Student: The target is a ribbon-helix-helix domain-containing protein from Alphaproteobacteria: MAEVRAEGAPTIALDPGDQRLEKHSVTLFQHRTSLSLEPPFWAALRRLAAARGQSLNALIAEIDAARSGNLSSALRVWVLQQISAGR

The starting nanobody, numbered sequentially along its chain, is: QVQLQESGGGLVQPGGSLRLSCAASGLTSSLYFMSWYRQAPGKERELVATTLSGGGLEQYADSVKGRFTISRDNAKNTVSLQMNSLKPEDTAVYYCNLILWRAGRFYNYWGQGTQVTVSS

In silico complex, binder last:
């Protein structure tokens, strides 16, 4: 979709790249793990890790240790919770 | 301008059911996530359920799994929370949250809240 309409707003073209999954490999306690997230989540994870004084890998490992579902879903939910809290 | 309108709260006996609804207006076709949070007196606001606009993500707090169901009507930009088998511990103000990704930024919108009271 190159162009989309919203109620009461000007028509804005959707950026197709924002919806495409990007695959990254990370190492968690010496195990390589493949993760696929949409680019906004990768951007948010990098920003939030930097704001916390952590490497991206360290932040992902922390979330992995605390998760109750698959890692990609836990990362998405964690990011959404940070954004909802104003971070 | 994005606006959220919540409805469906009320007083119900333990074991009862309620259905909350949140209608979003002013949305673009950007990537967005709609969620329900709740806040009980003296407690921090907590995530109850979330869903992704493109589908595939539905996540629930452990305390509500199996009892609550989030659903979405994309044609109406409406998300609903079906709450079954309600317990006194579910008593809280429930908030609709919308997070929008647009032009390289996240935008965060909250509804006004709707009270759910579960009492004998």
């Amino acid at each position: 979709m190159a162009e989309v309409r919203a109620e009461g707003a000007p028509t804005i073209a959707l950026d197709p790249g924002d919806q495409r999954l990007e695959k990254h490999s990370v190492t968690l306690f010496q195990h390589r793990t493949s993760l696929s997230l949409e680019p906004p989540f990768w951007a948010a994870l990098r920003r939030l890790a930097a704001a916390r004084g952590q490497s991206l890998n360290a932040l992902i490992a922390e979330i992995d240790a605390a998760r109750s579902g698959n890692l990609s879903s836990a990362l998405r939910v964690w990011v959404l919770q940070q954004i909802s809290a104003g971070r | 301008q994005v606006q959220l309108q919540e409805s469906g709260g009320g007083l119900v006996q333990p074991g009862g059911s309620l259905r909350l609804s949140c209608a979003a207006s002013g949305l673009t076709s950007s990537l967005y996530f709609m969620s329900w949070y709740r806040q009980a007196p003296g407690k921090e606001r907590e995530l109850v359920a979330t869903t992704l606009s493109g589908g595939g993500l539905e996540q629930y707090a452990d305390s509500v799994k199996g009892r609550f169901t989030i659903s979405r009507d994309n044609a109406k930009n409406t998300v609903s929370l079906q709450m079954n088998s309600l317990k006194p511990e579910d008593t809280a103000v429930y908030y609709c949250n919308l997070i929008l990704w647009r032009a390289g930024r996240f935008y965060n919108y909250w509804g006004q809240g709707t009270q759910v009271t579960v009492s004998s």

Tutor: Every structure and binding outcome here comes from prediction rather than measurement.

Student: Does N108W make this binder stickier to the target?

Tutor: No, it is predicted to be far less sticky. The binder's N108, in CDR3, hydrogen-bonds to the backbone of target I83 and S84 and rests against S84. With tryptophan, no reliable pose emerges. The large ring probably cannot fit where the small amide sits.

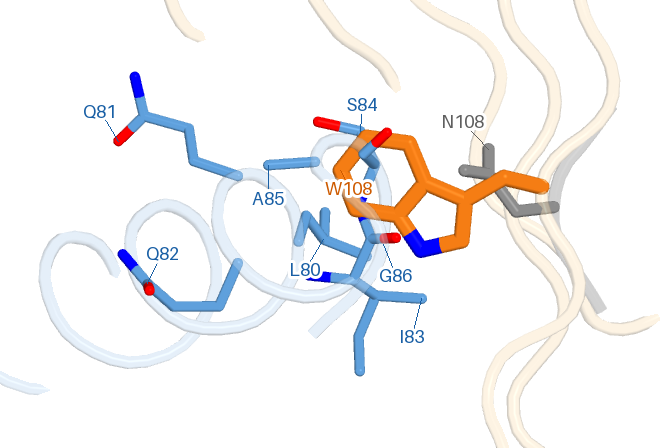
N108W overlaid on the earlier pose near target I83 and S84, with the old side chain gray, the new one orange and target residues blue. Here and below, any dashes link polar atoms that lie close in one sampled model; the text goes by what most predictions agree on, which may be fewer bonds.

Student: Is the N108H mutant predicted to bind more strongly?

Tutor: No, it appears to bind far more weakly. The backbone bonds to target I83 and S84 again give way to an uncertain pose. Histidine can donate hydrogen bonds, but its rigid ring may point them the wrong way.

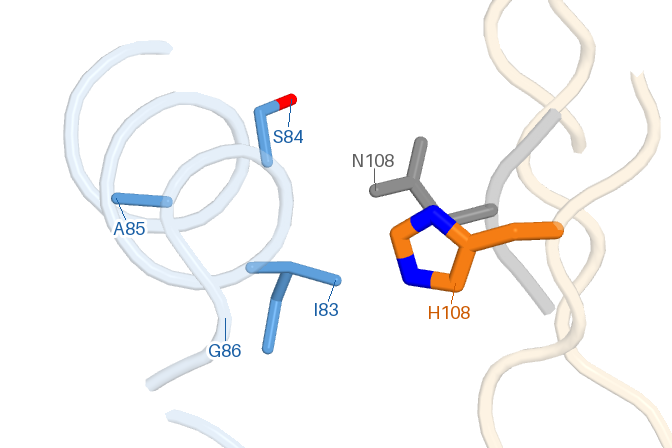
N108H beside target I83, S84, A85 and G86.

Student: What is the net effect on binding of giving the incumbent F33L?

Tutor: A large predicted loss. F33, in CDR1, lies against target F41 and L80, and the leucine mutant cannot be placed with confidence. Leucine is also hydrophobic, so this patch seems to need the ring's size or flatness.

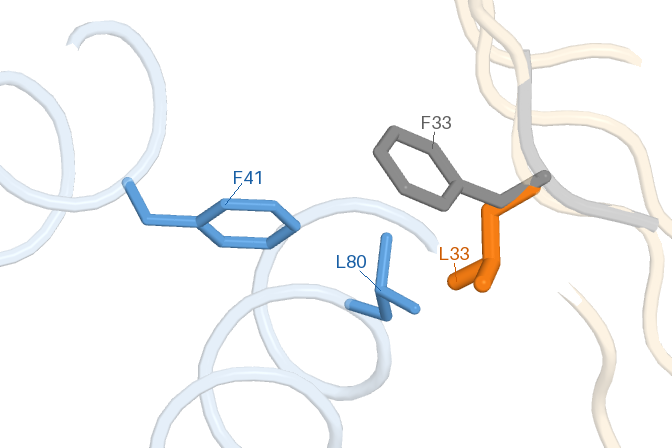
F33L overlaid on the earlier pose, with target F41 and L80.

Student: Should I expect F33D to boost binding?

Tutor: No, expect a steep decline, again without a dependable pose. Aspartate removes the ring and would bring a charge against target F41 and L80, which offer nothing to compensate for the water it must shed.

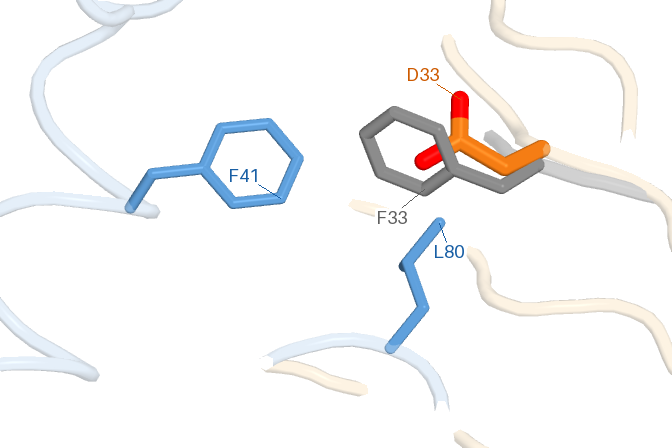
F33D overlaid on the earlier pose, with target F41 and L80.

Student: Does F106D make this a weaker binder?

Tutor: Yes, far weaker in the prediction. F106, in CDR3, covers target P40, A44 and I83, and with aspartate no convincing complex forms. All are nonpolar, so a short, charged side chain is likely a poor partner.

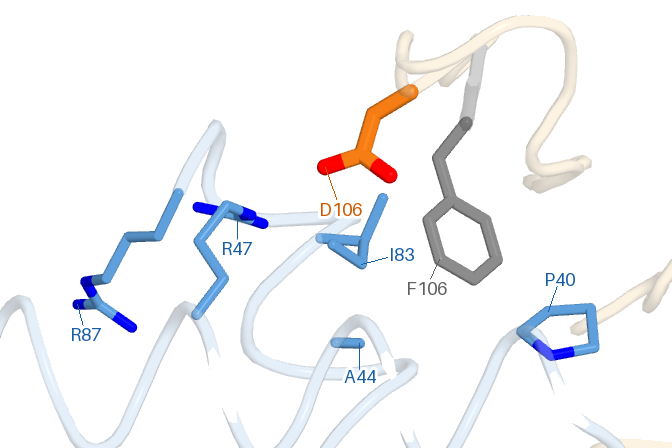
F106D overlaid on the earlier pose, near target P40, A44 and I83.

Student: True or false: with N108D, the binder no longer binds as well as the incumbent.

Tutor: True, it is predicted to bind far less well, and its placement is uncertain. Aspartate has nearly the shape of asparagine but lacks the amide's hydrogen-bond donor. If the partners on target I83 and S84 are backbone carbonyls, a negative charge would repel them.

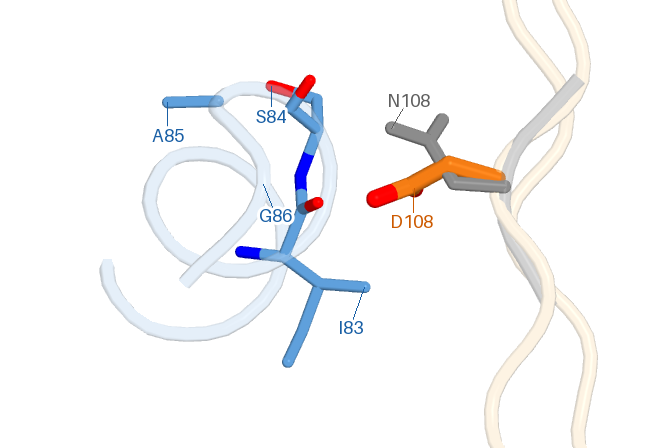
N108D overlaid on the earlier pose, beside target I83 and S84.

Student: Does S30A make the binder stickier?

Tutor: No, it is modelled as about equally sticky. Neither serine nor alanine at this CDR1 position keeps steady contact with the target, so the hydroxyl seems dispensable. The pose shifts and binder R102 leaves target I12, at no evident cost. The starting design remains the incumbent.

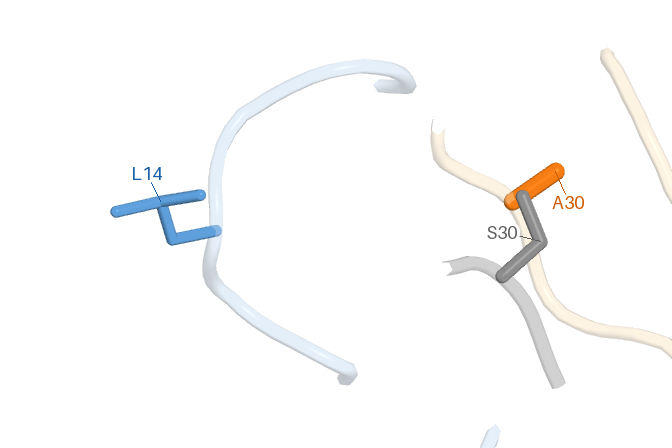
S30A near target L14.

Student: Is the L31N mutant predicted to bind more strongly?

Tutor: No, it appears to bind more weakly. L31, in CDR1, only grazes target D18 and P40. Asparagine settles against D18, and binder W101 picks up target A43, so the contacts do not explain the decline. More contact need not mean a better design.

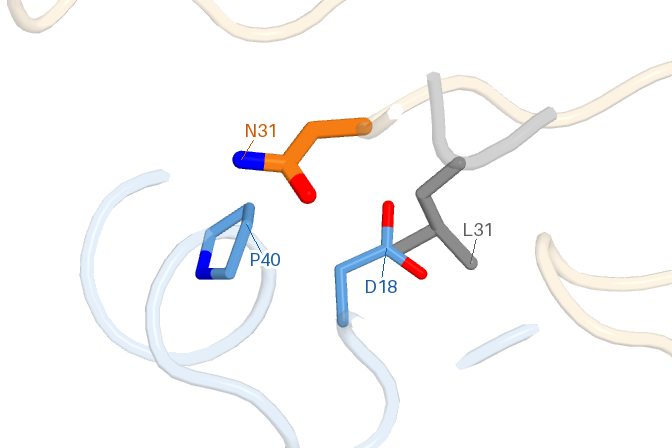
L31N with target D18 and P40.

Student: What is the net effect of F106L on binding?

Tutor: A large computed loss. The packing on target P40, A44 and I83 gives way to an unreliable pose. Since leucine fails as aspartate does, I infer that this surface needs the broad ring as well as hydrophobicity.

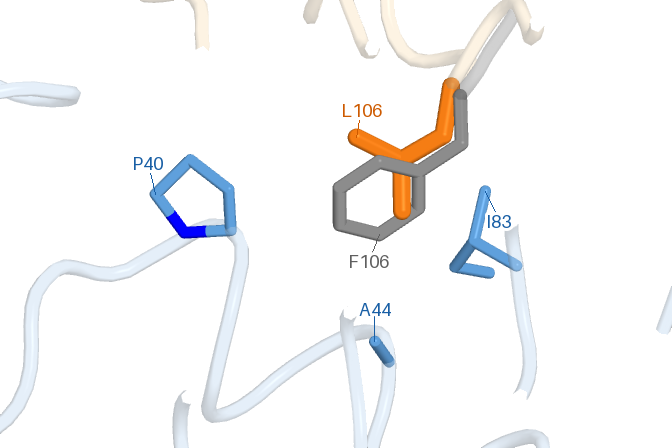
F106L with target P40, A44 and I83.

Student: Should I expect a boost from N108Q?

Tutor: No, expect little change, so the incumbent stays. Glutamine still touches target S84 but loses the backbone hydrogen bonds. The pose shifts: binder Y37 and W110 stop packing on S84, while F33, L47 and L52 gain target R76, L80 and F41, respectively. Those bonds are evidently not indispensable. A neutral, flexible amide may permit an adjustment that rings and a charge do not.

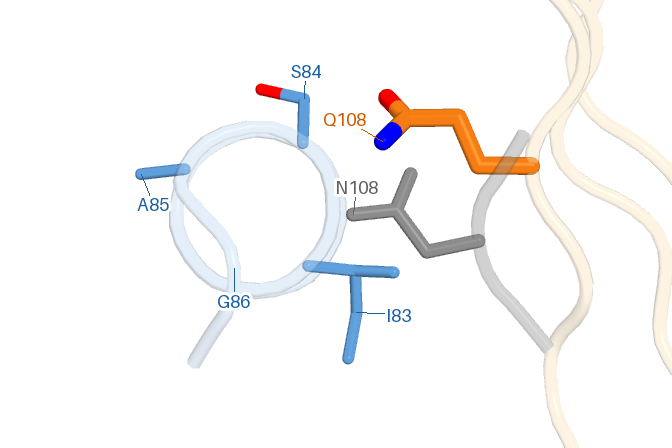
N108Q beside target I83, S84, A85 and G86.

Student: Does T50K weaken the binder?

Tutor: Yes, it is predicted to be far weaker. T50, in CDR2, just brushes target V77 and L80, and the lysine mutant has no trustworthy pose. A long, charged chain probably finds neither room nor a partner against these hydrophobic helix residues.

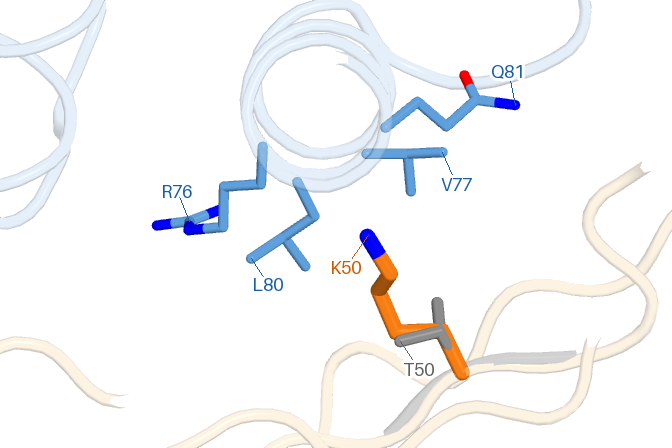
T50K overlaid on the earlier pose, near target R76, V77, L80 and Q81.

Student: True or false: with I99M, the binder falls short of the incumbent.

Tutor: True, its predicted binding is far poorer. I99, in CDR3, nestles against target L80, I83 and S84, whereas methionine leaves the pose in doubt. Both are hydrophobic, which suggests that isoleucine's compact, branched shape matters.

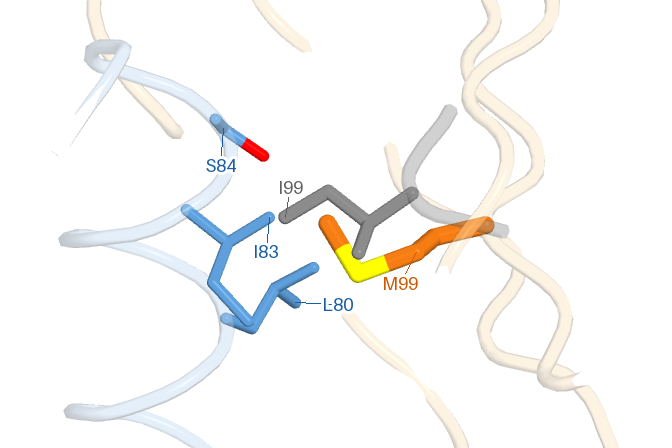
I99M with target L80, I83 and S84.

Student: Does S30G make the binder stickier?

Tutor: Yes, it is predicted to be stickier, and it becomes the incumbent. Position 30 has no steady target contact before or after. The pose shifts and binder R102 leaves target I12, just as with alanine, so the contacts do not explain the gain. Glycine may allow CDR1 a backbone shape that serine and alanine disfavor.

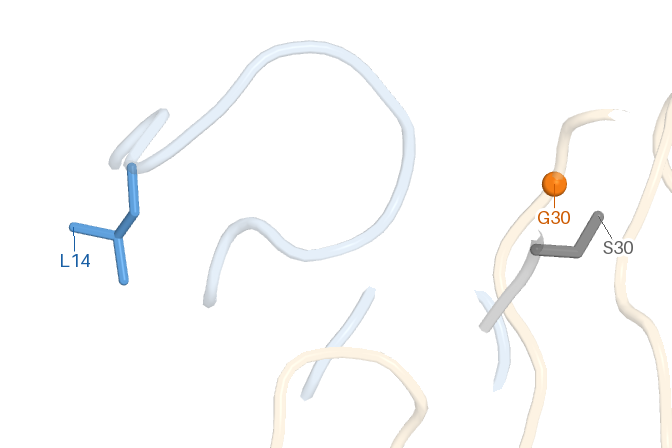
S30G near target L14.

Student: Is the L100Y mutant predicted to bind more strongly?

Tutor: Yes, it appears to, and the replacement is carried forward with S30G. L100, in CDR3, has no lasting target contact, but tyrosine reaches I12 and L14 in a target loop. As the pose shifts, binder G26 and T28 hydrogen-bond to the I12 backbone, and F33 meets target R76. The ring plausibly gives the loop a hydrophobic resting place, helping CDR1 pair with it.

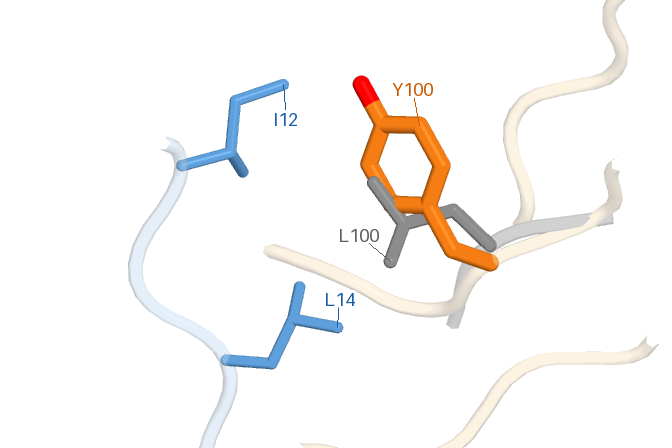
L100Y with target I12 and L14, the old binder overlaid on the new pose.

Student: What is the net effect on binding when the incumbent takes T50S?

Tutor: A predicted net loss. T50 now packs on target L80, and serine, a methyl group shorter, loses that contact. The pose shifts, separating binder F33 from target F41 and R76, and L31 from P40. Binder N97 and A103 gain hydrogen bonds to target S84 and D18, and W101 reaches F41, but these apparently cannot repay the lost packing.

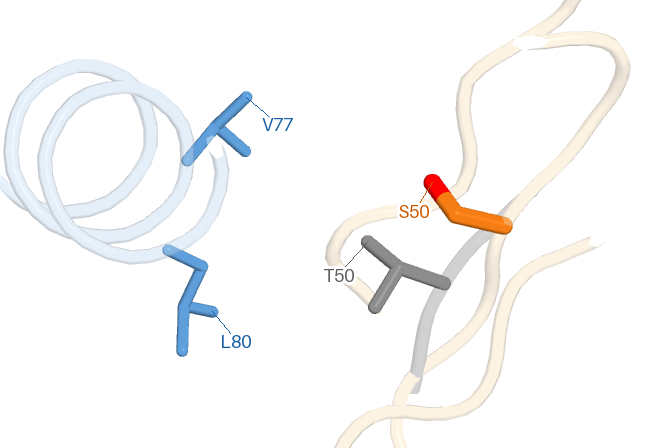
T50S with target V77 and L80.

Student: Should I expect G54S to boost binding?

Tutor: Yes, a large boost is likely, and this mutant is the new incumbent. G54, in CDR2, makes a backbone hydrogen bond to target Q19. Serine instead lies against Q19 and E38 and hydrogen-bonds to E38, a natural pairing of hydroxyl and carboxylate.

Elsewhere, binder T28 gains packing on target A13, L31 on D18, and the G56 backbone bonds to R76. Hydrogen bonds from T28 to the I12 backbone and from W101 to D18 are lost. The E38 bond probably helps, though the wider adjustment may contribute too.

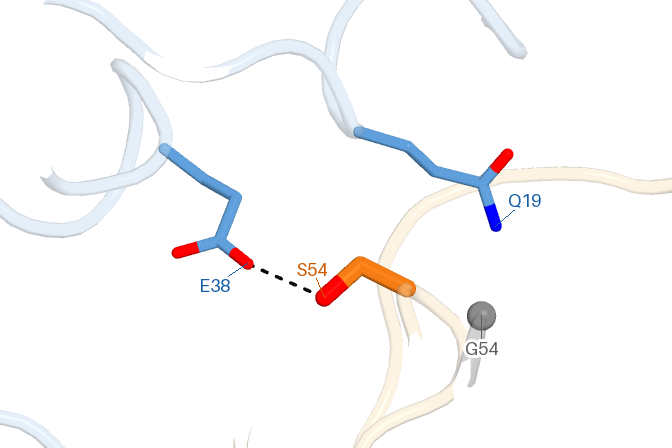
G54S with target Q19 and E38.

Student: Does L31I make this a weaker binder?

Tutor: Yes, far weaker by prediction. L31 now sits among target D18, Q19, E38, P40 and F41. Isoleucine keeps all but D18, yet neighboring contacts suffer: binder L27 leaves target L14, and T28 loses both A13 and its backbone pairing with I12. Branching next to the backbone may distort CDR1. With asparagine also faring worse earlier, leucine's combination of shape and hydrophobicity seems to matter.

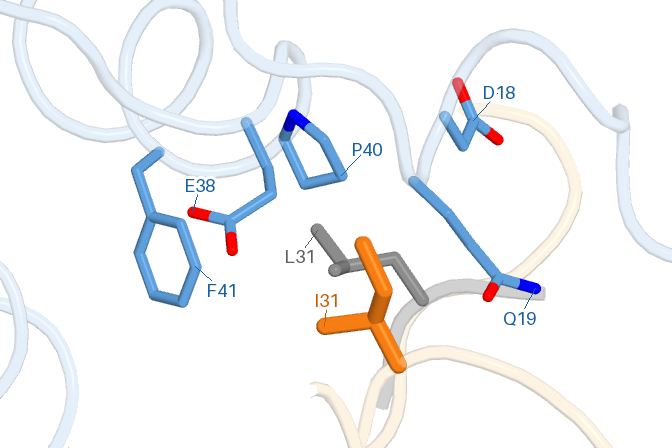
L31I among target D18, Q19, E38, P40 and F41.

Student: True or false: with G30S, the binder no longer binds as well as the incumbent.

Tutor: True, it is expected to bind less well. G30 only skims target L14, D15, P16 and Q19. Restoring serine adds a backbone hydrogen bond to Q19, and binder W101 regains its bond to D18. However, G26 loses its backbone pairing with target I12, and L27 comes off I12 and L14. This fits the idea that glycine helps CDR1 lie along the target loop.

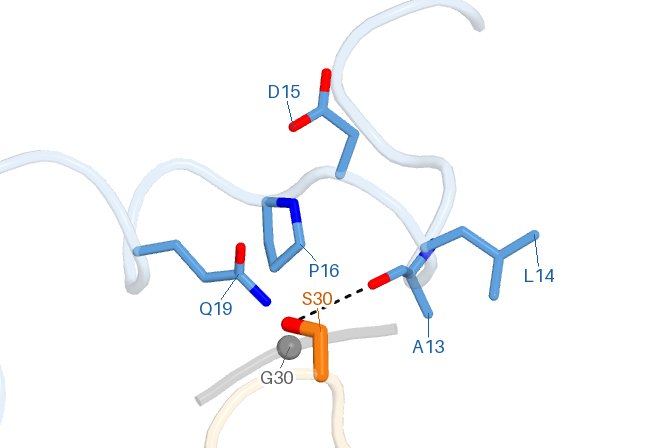
G30S beside target A13, L14, D15, P16 and Q19.

Student: Which design comes out best overall?

Tutor: The one carrying S30G+G54S+L100Y, which has a confidently modelled interface and is predicted to bind far better than the start. Its sequence is: QVQLQESGGGLVQPGGSLRLSCAASGLTSGLYFMSWYRQAPGKERELVATTLSSGGLEQYADSVKGRFTISRDNAKNTVSLQMNSLKPEDTAVYYCNLIYWRAGRFYNYWGQGTQVTVSS

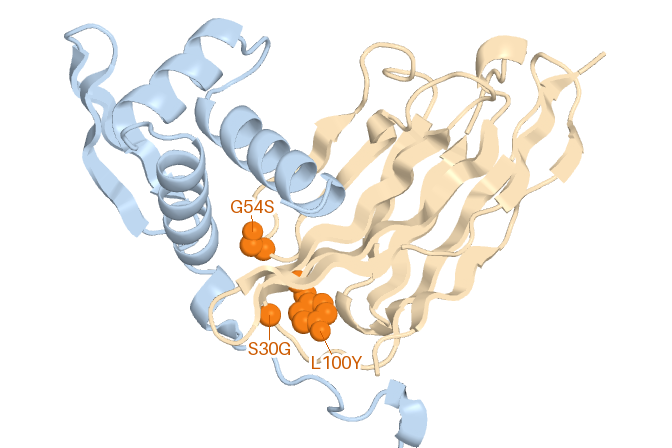
The final complex, with the target pale blue, the binder pale orange and the side chains changed by S30G+G54S+L100Y as orange spheres.

Student: So what does this target want from a binder?

Tutor: The predictions favor closely fitted hydrophobic side chains on its helices: binder F33 on target F41 and L80, F106 on P40, A44 and I83, I99 on I83 and S84, and T50 on L80. Binder L31 fits best where target D18, Q19, P40 and F41 meet.

They favor small, neutral polar groups alongside that packing, with serine at binder 54 for target E38 and an amide at 108 near S84, either asparagine or glutamine. For the target's I12 to L14 loop, they favor tyrosine at binder 100 and glycine at 30, with CDR1 pairing backbone to backbone.

They argue against charges at binder 33, 50, 106 and 108, rings at 108, and trimming the side chains at 33, 50 or 106. Even mild replacements such as L31I and I99M are strongly disfavored, as is, less severely, gaining hydrogen bonds at the expense of established packing.